# Designing a minibinder against Meiotically up-regulated gene 113

A phenylalanine, the second of an adjacent pair, sits at the heart of this site on Meiotically up-regulated gene 113 from Prevotellaceae. Aromatic, polar and charged side chains surround it on a largely helical surface. Every structure here is modelled, and every effect on binding comes from calculation rather than experiment.

The target sequence: MLYFIKSGNYCKIGFSKDRNALLTRLRAYLTHNPSFQILDIRKGDQITEKHLHSLIPKGLHHYGEWCVWNKEIAQIWLRAYKVKPEEPIEEYFIKRNKIINRAIVKEYQDTFFYNLIRYFKKESNLDMSEPDEKEWRTP

The starting binder, 73 residues long: SREAEEVKRRLRTFMYASAKGLGIDGERFAPRIEDKLDEIARRLAGRDDIDPEEVARELRREVSAFLDELEAQ

A model of the two together, with the target as the first chain:
Amino acid sequence: MLYFIKSGNYCKIGFSKDRNALLTRLRAYLTHNPSFQILDIRKGDQITEKHLHSLIPKGLHHYGEWCVWNKEIAQIWLRAYKVKPEEPIEEYFIKRNKIINRAIVKEYQDTFFYNLIRYFKKESNLDMSEPDEKEWRTP
Amino acid sequence: SREAEEVKRRLRTFMYASAKGLGIDGERFAPRIEDKLDEIARRLAGRDDIDPEEVARELRREVSAFLDELEAQ
């Protein structure tokens, strides 16, 4: 899967083989980074990712795979997926962000309430709970 | 109780992250979110016997309905 994300004045096009690992990482960003935005997620392979990176002007590269936010990067993305929005591209990505964030929230609900059941069962089976600080740390 | 406070803590993180994902202004609605968390915590603290699956199902429905209400403003 390819993903297009924005954080402040920077953006990134990235690749992930594993949908669930991707959604877990993106959820962590939403929790810890107030300026983080998911602009789009699309099907694609690593060859497609490398091709899109090759189209990004060198002057927009910043650090690692992060680039300075620019409409030209957004146009590369839209052309790759043959998207021709009638609205301004900013409005298009706001709509995509809402759809994707709702999907992430749904996956998070499934995981959260499953883990809550396990917490109740673990608590009922154990003498005392340990201090829970380290259970909150991200992997 | 420790259980109720732990559930409240976990549910707080979940509700604010979910609100952000749904486009709900967490700062605007923080008083209502915290009131809901306190209500749930008090209810759990008063229970003698917890069926984990039943409680989780009930909380999921309640939290989902609450977030839908906030989204509708």

The binder meets the target mainly through helices 1 and 3, both of which touch that central phenylalanine, Phe113. All mutations are in the binder, and residues numbered above 73 always belong to the target. Each mutant is made from, and compared with, the best design so far.

## 1. V7A/R60G

Val7, in helix 1, rests against the target's Leu116 and Phe120. Arg60, in helix 3, touches Gln109 and Phe113 and forms a salt bridge with Asp110. True or false: V7A/R60G is predicted to favor binding.

False; predicted binding is far worse, and the model cannot place the mutant reliably. Trimming both side chains probably removes support from both helices, and glycine may also loosen helix 3.

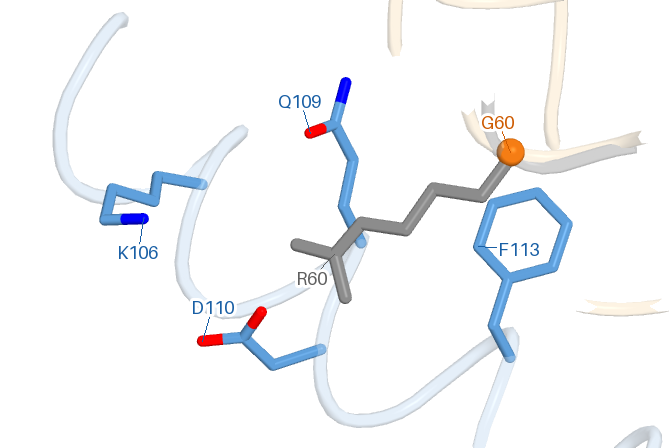
R60G, overlaid on the earlier pose near Gln109, Asp110 and Phe113, with the old side chain gray, the new one orange and target residues blue. The close-ups each come from a single predicted structure, whose polar contacts are dashed; the text follows the consensus of the predictions, so the two can differ.

## 2. R2H/R10F/L11Q/L59I

Arg10 and Leu11 lie against the target's Phe112, with Arg10 also reaching Tyr119. Arg2 grazes Tyr119, and Leu59 grazes Phe113 and Leu116. What is the call on R2H/R10F/L11Q/L59I: keep, cut or indifferent?

Cut; computed binding falls sharply, with no trustworthy bound arrangement. A polar glutamine may suit Phe112 poorly, but the mutations cannot be judged separately.

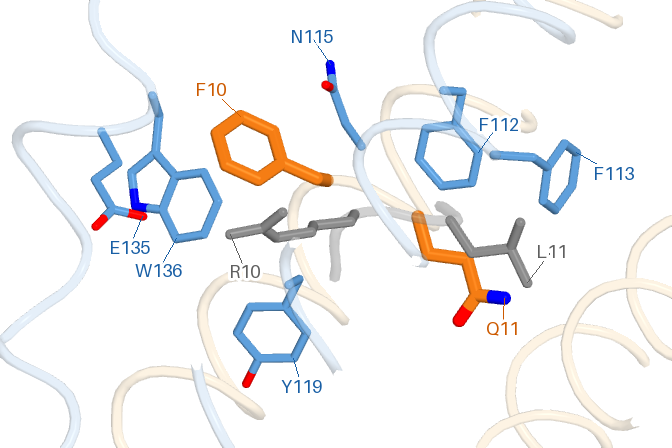
R10F and L11Q, overlaid on the earlier pose near the target's Phe112, Phe113 and Tyr119.

## 3. E6P/E53R/A56D/R60F

Glu6 touches the target's Tyr119, while Glu53 and Ala56 touch Ile117. Glu53 and Arg60 form salt bridges with Lys121 and Asp110, respectively. Does E6P/E53R/A56D/R60F improve predicted binding?

No, it is a large predicted regression, and the pose is uncertain. Plausible causes include proline within a helix, a charge beside hydrophobic Ile117 and the removal of both salt bridges.

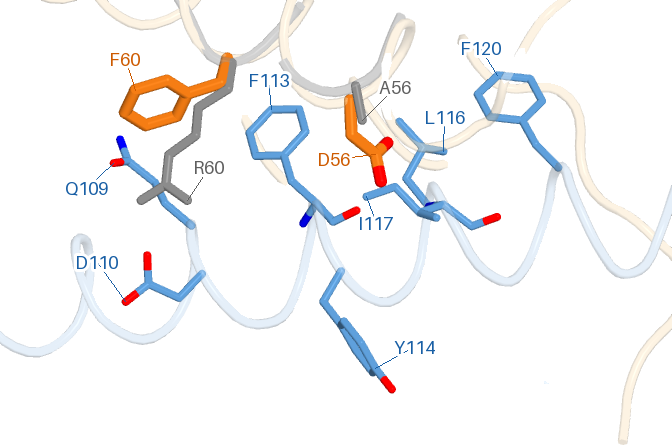
R60F and A56D, overlaid on the earlier pose near the target's Asp110, Phe113 and Ile117.

## 4. R9F/F14Y/E53F/A56F

Phe14, in helix 1, nestles among the target's Tyr108, Gln109, Phe112 and Phe113. Glu53 and Ala56 meet Ile117, and Arg9 has no lasting contact. True or false: R9F/F14Y/E53F/A56F should favor binding in the model.

False; it is predicted to disfavor binding. Tyr14 keeps the same neighbors and Phe56 still meets Ile117, but Phe53 gives up the salt bridge for glancing contacts. The binder's Ile50 and Val55 leave Phe120, suggesting that the added bulk unseats helix 3.

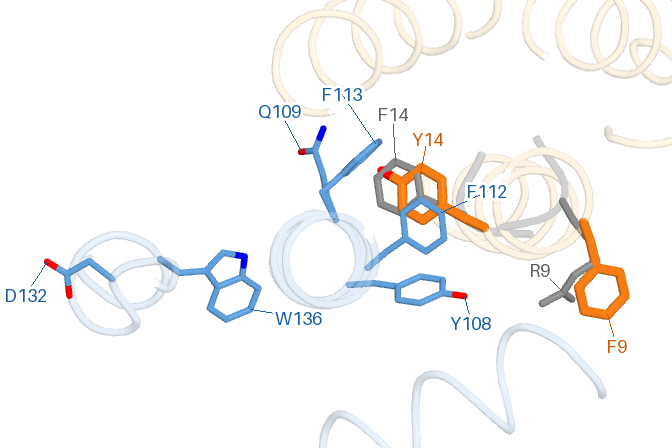
F14Y and R9F, shown with the target's Tyr108, Gln109, Phe112 and Phe113.

## 5. E6W/R60N

Glu6 leans on the target's Tyr119. Arg60 pairs with Asp110 but also sits near the like charge of Lys106. Keep, cut or indifferent on E6W/R60N?

Indifferent; predicted binding is about flat, so the starting design stays. Trp6 adds contact with Met128, and Asn60 hydrogen-bonds to Gln109 while still touching Phe113. Losses elsewhere, including Arg10 against Tyr119, may offset these gains. A neutral amide appears tolerable at position 60.

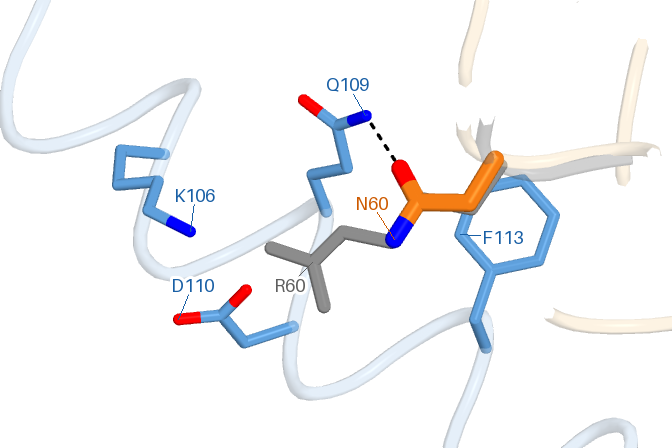
R60N, shown with the target's Lys106, Gln109, Asp110 and Phe113.

## 6. F14N/R60Q

Phe14 sits between the target's aromatic rings and Gln109, and Arg60 lies between Asp110 and Phe113, close to Lys106. Is F14N/R60Q an improvement in modelled binding?

Yes, a predicted improvement, and it becomes the best design so far. Asn14 still touches Tyr108 and Phe112 and now hydrogen-bonds to Gln109, as does the binder's Ser18. Gln60 hydrogen-bonds to Asp110 and keeps Phe113. The pair probably satisfies the target's polar groups without placing a positive charge near Lys106.

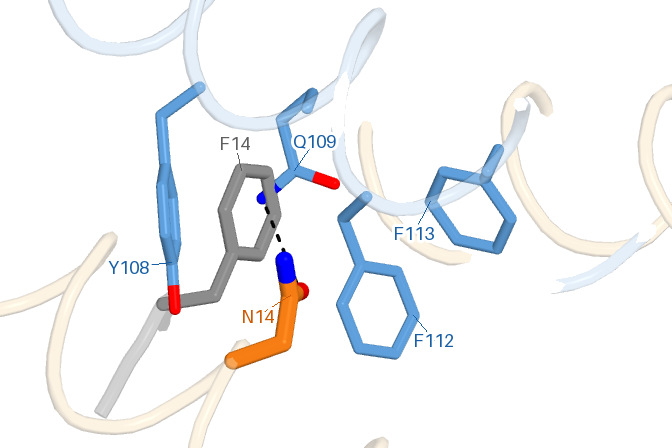
F14N, shown with the target's Tyr108, Gln109, Phe112 and Phe113.

## 7. R12M/N14W/E53M/Q60R

Asn14 and Gln60 hydrogen-bond to the target's Gln109 and Asp110, Glu53 pairs with Lys121, and Arg12 has no regular partner. True or false: R12M/N14W/E53M/Q60R is expected to favor binding.

False; expected binding is much poorer, and no dependable pose emerges. Tryptophan may be too large for the space asparagine occupies, though the other mutations could share the blame.

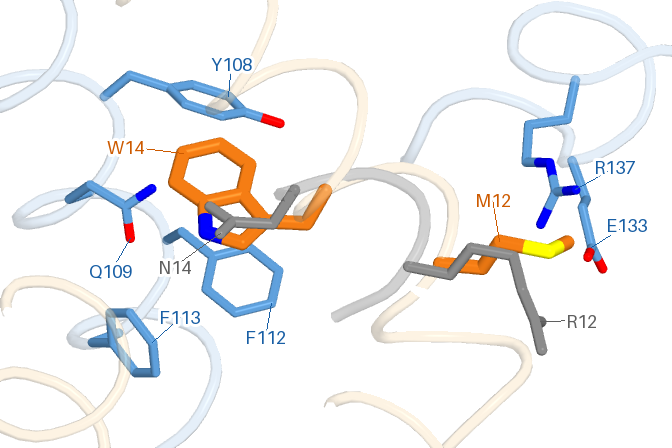
N14W and R12M, overlaid on the earlier pose near the target's Tyr108, Gln109 and Phe112.

## 8. R9G/R10Q

Arg9 makes no consistent contact, while Arg10 stretches across the target's Phe112 and Tyr119. What is the verdict on R9G/R10Q: keep, cut or indifferent?

Indifferent; computed binding hardly moves, and neither mutation is carried forward. Gln10 holds Phe112 and trades Tyr119 for Met128, while the binder's Glu6 and Val7 engage Tyr119. The arginine's charge seems dispensable here.

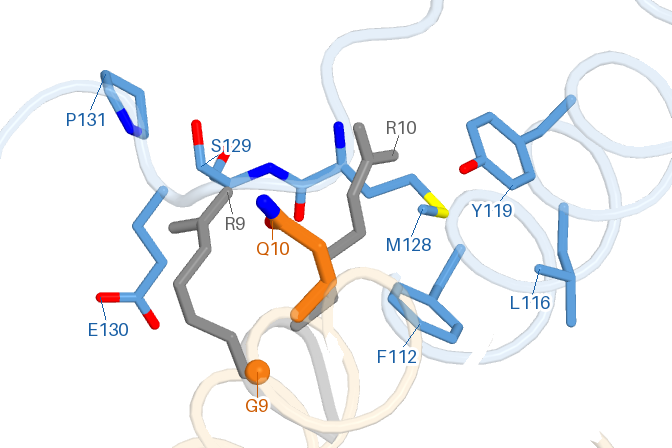
R10Q and R9G, shown with the target's Phe112, Tyr119 and Met128.

## 9. V7Y/Q60V

Val7 touches the target's Phe120, and Gln60 bonds to Asp110 alongside Phe113. Does V7Y/Q60V represent a gain in predicted binding?

No, a large predicted regression. Tyr7 meets Leu116 and Phe120, and Val60 meets Gln109 and Phe113 but cannot bond to Asp110. The binder shifts, separating Asn14 from its hydrogen bond with Gln109 and Leu11 from Phe112. The larger ring may force that shift, the missing polar anchor may permit it, or both.

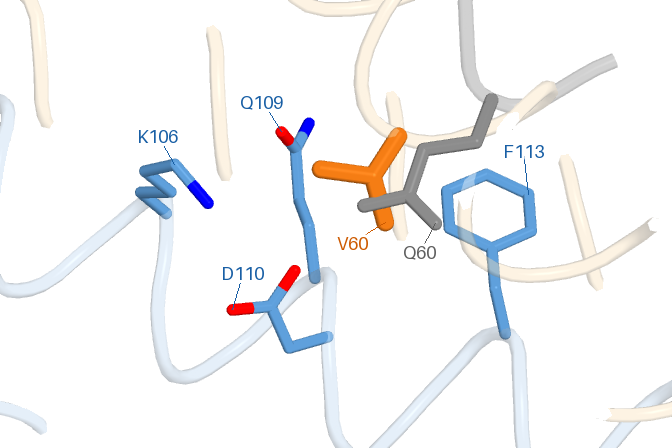
Q60V, shown with the target's Gln109, Asp110 and Phe113.

## 10. R10Q/N14A/E53G/A56L

Arg10 covers the target's Phe112 and Tyr119, Asn14 bonds to Gln109, and Glu53 and Ala56 adjoin Ile117. True or false: the model should favor R10Q/N14A/E53G/A56L.

False; predicted binding weakens. Leu56 reaches Leu116 and Phe120 as well as Ile117, but Ala14 cannot bond to Gln109 and Gly53 loses the Lys121 salt bridge. Since R10Q was tolerated in mutant 8, the other mutations are likelier causes.

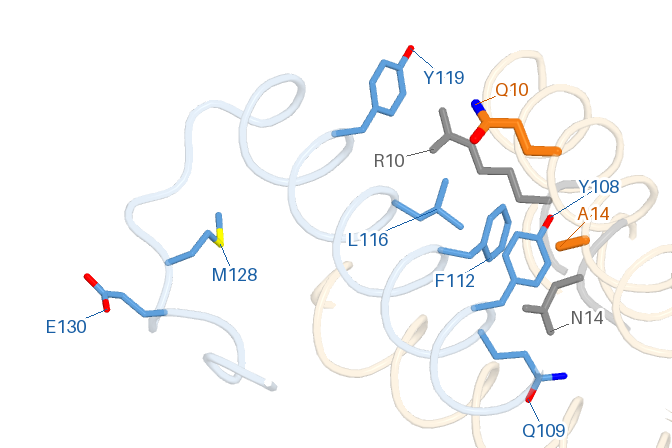
R10Q and N14A, shown with the target's Tyr108, Gln109, Phe112 and Tyr119.

## 11. E3L/G21P

At opposite ends of helix 1, Glu3 sits near the like charge of the target's Glu123, and Gly21 just brushes Asn101 and Val105. Keep, cut or indifferent on E3L/G21P?

Keep; modelled binding improves, making this the best design so far. Leu3 lies against Phe120 and Glu123. Pro21 fits against the target's Leu30 and Val105, with a backbone hydrogen bond to Asn101, and Lys20 now reaches the target's Thr31. Relieved repulsion and added hydrophobic contact may both contribute.

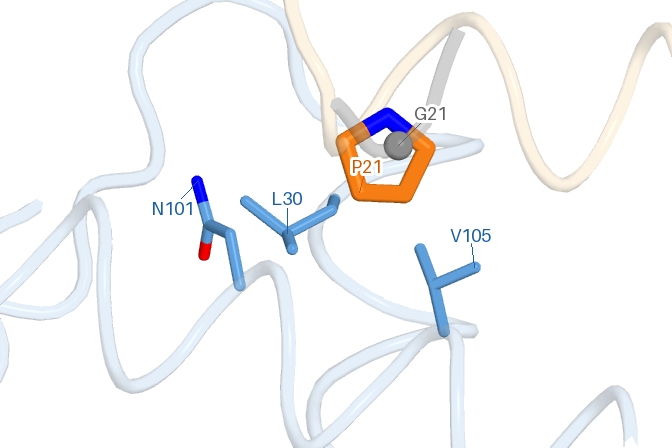
G21P, shown with the target's Leu30, Asn101 and Val105.

## 12. E6I/N14V/L59A/V63I

Glu6 touches the target's Tyr119, Asn14 bonds to Gln109, and Leu59 and Val63 press against Phe113. Does E6I/N14V/L59A/V63I improve computed binding?

No, it is a predicted regression. Ile6 keeps Tyr119, and Val14 touches the nearby aromatic rings but offers Gln109 no side-chain hydrogen bond. Ala59 and Ile63 only skim Phe113. Thinner coverage of that ring and the lost bond are both plausible costs.

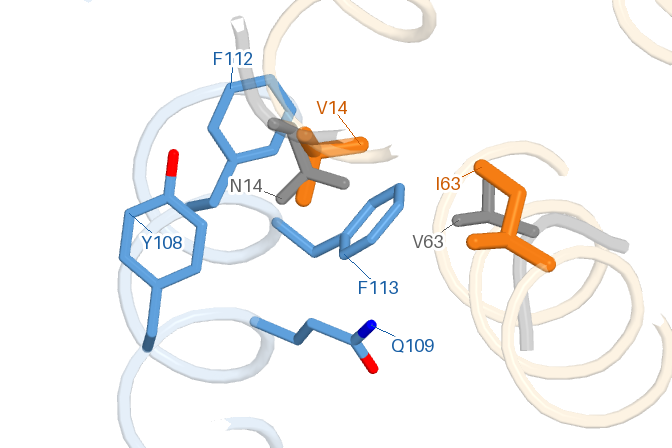
N14V and V63I, shown with the target's Tyr108, Gln109, Phe112 and Phe113.

## 13. E6H/T13V/P21Y/L59R

Glu6 meets the target's Tyr119, Thr13 grazes Tyr108, Pro21 rests on Leu30 and Val105, and Leu59 covers Phe113. True or false: E6H/T13V/P21Y/L59R is predicted to favor binding.

False; it is computed to disfavor binding. His6 and Val13 keep their partners, and Tyr21 extends to the target's Arg27, Ile104 and Tyr108. However, Arg59 scarcely reaches Phe113, and the binder's Ile50 leaves Phe120. Poorer seating of helix 3 may outweigh the tyrosine's wider reach.

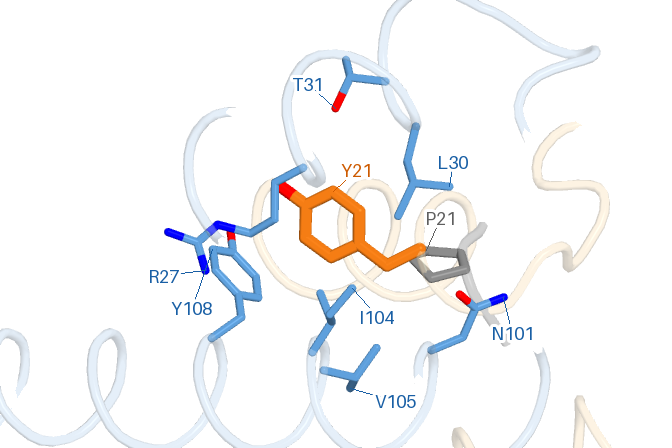
P21Y, shown with the target's Arg27, Leu30, Ile104, Val105 and Tyr108.

## 14. E6K/T13V/I50P/E53I

Glu6 lies on the target's Tyr119 and Thr13 brushes Tyr108. Ile50, in the loop before helix 3, touches Phe120, while Glu53 touches Ile117 and pairs with Lys121. What is the call on E6K/T13V/I50P/E53I: keep, cut or indifferent?

Keep; predicted binding improves, and all four mutations enter the best design so far. Lys6 adds a salt bridge to Glu123. Ile53 settles among Ile117, Met128 and Pro131, and neighboring Pro52 gains Ile117 and Met128. Val13 and Pro50 make only light contact. The new charge pair and hydrophobic cluster probably outweigh the lost bridge to Lys121.

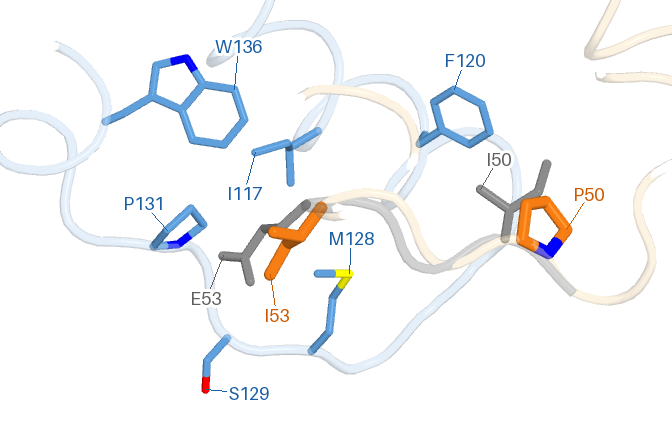
E53I and I50P, with the old binder overlaid on the new pose near the target's Ile117, Phe120, Met128 and Pro131.

## 15. N14F/P52E

Asn14 bonds to the target's Gln109, and Pro52 is tucked among Ile117, Phe120, Leu126 and Met128. Is N14F/P52E an improvement in expected binding?

No, expected binding declines. Phe14 adds contact with Phe113, but neither it nor Ser18 hydrogen-bonds to Gln109. Glu52 retains only Phe120, and Ile53 loses Met128 and Pro131. A charged side chain likely suits this hydrophobic patch poorly.

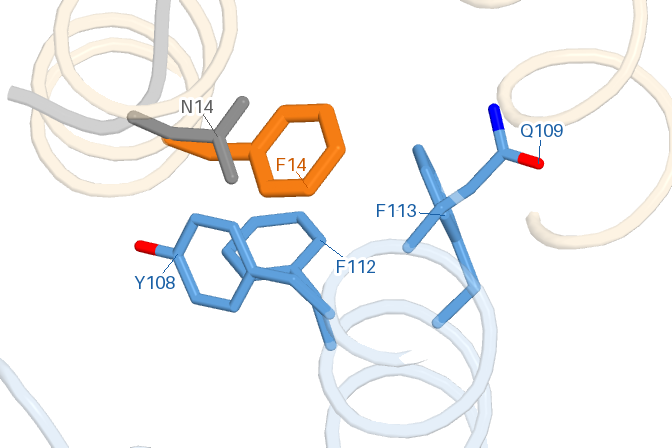
N14F, shown with the target's Tyr108, Gln109, Phe112 and Phe113.

## 16. I53E/Q60R

Ile53 contacts the target's Ile117, Met128 and Pro131, while Gln60 now hydrogen-bonds to both Asp110 and Trp136. True or false: restoring the starting residues with I53E/Q60R should favor modelled binding.

False; modelled binding worsens, although the salt bridges to Lys121 and Asp110 return. Arg60 again sits near Lys106 and lacks the bond to Trp136, and Pro52 loses Ile117, Leu126 and Met128. Those salt bridges seem worth less than the interactions they displace.

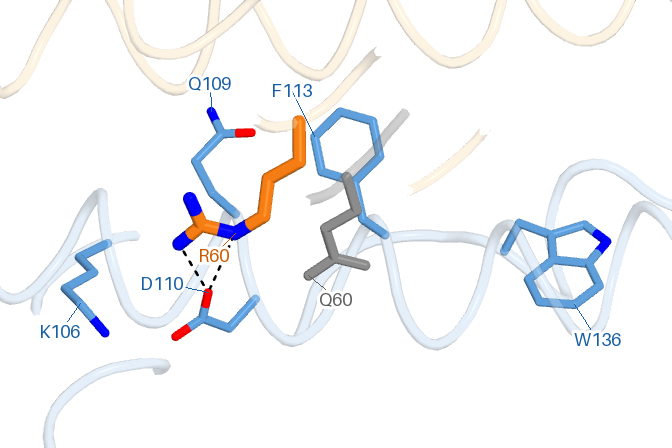
Q60R, shown with the target's Lys106, Asp110, Phe113 and Trp136.

## 17. N14L/P21H

Asn14 bonds to the target's Gln109, and Pro21 sits against Leu30, Asn101 and Val105. Keep, cut or indifferent on N14L/P21H?

Cut; predicted binding drops. His21 adds hydrogen bonds to Asn101 and Tyr108 but leaves Val105. Leu14 fits among the aromatic rings, yet both it and Ser18 lack a bond to Gln109. Lys20 and Gln60 also lose their bonds to the target's Thr31 and Trp136, so the histidine's gains apparently fall short.

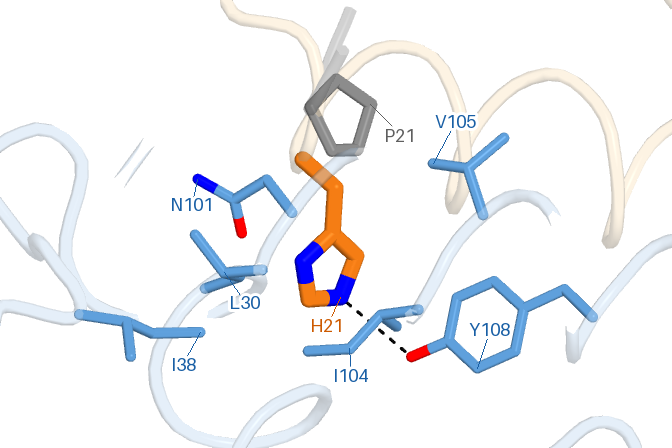
P21H, shown with the target's Leu30, Asn101, Ile104, Val105 and Tyr108.

## 18. R10L/N14F

Arg10 spans the target's Phe112 and Tyr119, and Asn14 shares Gln109 with Ser18. Does R10L/N14F improve predicted binding?

No, it is a predicted regression. Leu10 keeps only Phe112, and Lys6 loses its salt bridge to Glu123. Phe14 again adds Phe113 while both hydrogen bonds to Gln109 disappear. Every replacement of Asn14 occurs in a mutant predicted to be worse, which suggests the amide matters, though it is never changed alone.

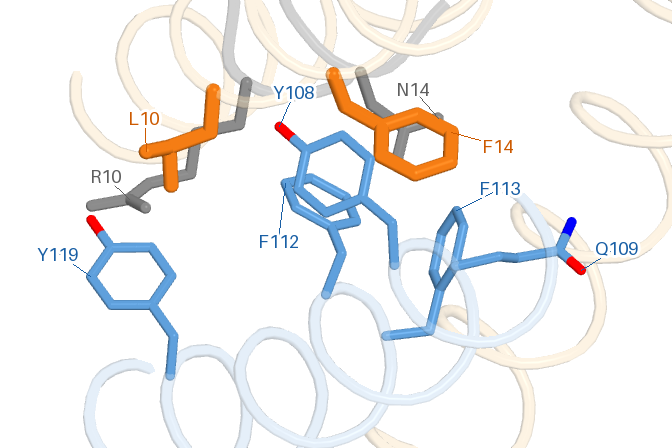
N14F and R10L, shown with the target's Gln109, Phe112, Phe113 and Tyr119.

## What does this target want from a binder?

The best design overall is mutant 14, carrying E3L/E6K/T13V/F14N/G21P/I50P/E53I/R60Q. Its interface is modelled with confidence, and its predicted binding is far better than that of the start.

Its sequence: SRLAEKVKRRLRVNMYASAKPLGIDGERFAPRIEDKLDEIARRLAGRDDPDPIEVARELQREVSAFLDELEAQ

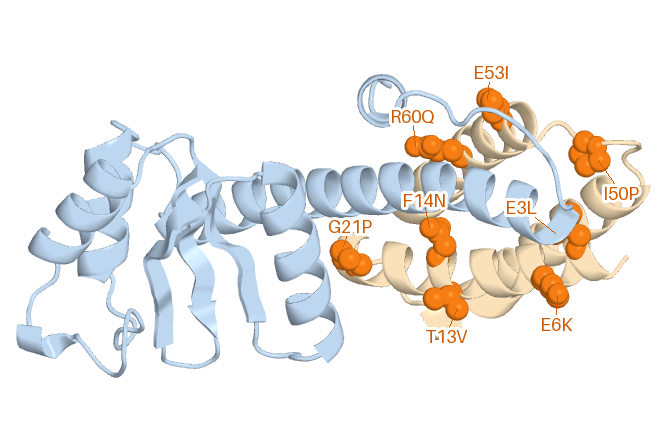
The whole final complex, with the target pale blue, the binder pale orange and side chains that differ from the start as orange spheres.

The predictions favor small or medium hydrophobic side chains against the target's nonpolar patches. In the binder, these are Leu3 and Val7 at Phe120, Leu11 at Phe112, and Leu59 and Val63 at Phe113. Pro21 covers the target's Leu30 and Val105, while Pro52 and Ile53 cover Ile117 and Met128.

Between these patches, the predictions favor neutral hydrogen-bonding groups: Asn14 and Ser18 for the target's Gln109, and Gln60 for Asp110 and Trp136. Charges fit at the edges, where Lys6 pairs with Glu123 and Glu71 with Arg102. Position 10 touches Phe112 and appears to accept either arginine or glutamine.

The predictions argue against replacing the amides at 14 and 60 with hydrophobic groups, putting charges at 52, 53, 56 or 59, and adding large rings at 7, 21 or 56. Because mutations always arrive in groups, each of these single-position preferences remains an inference.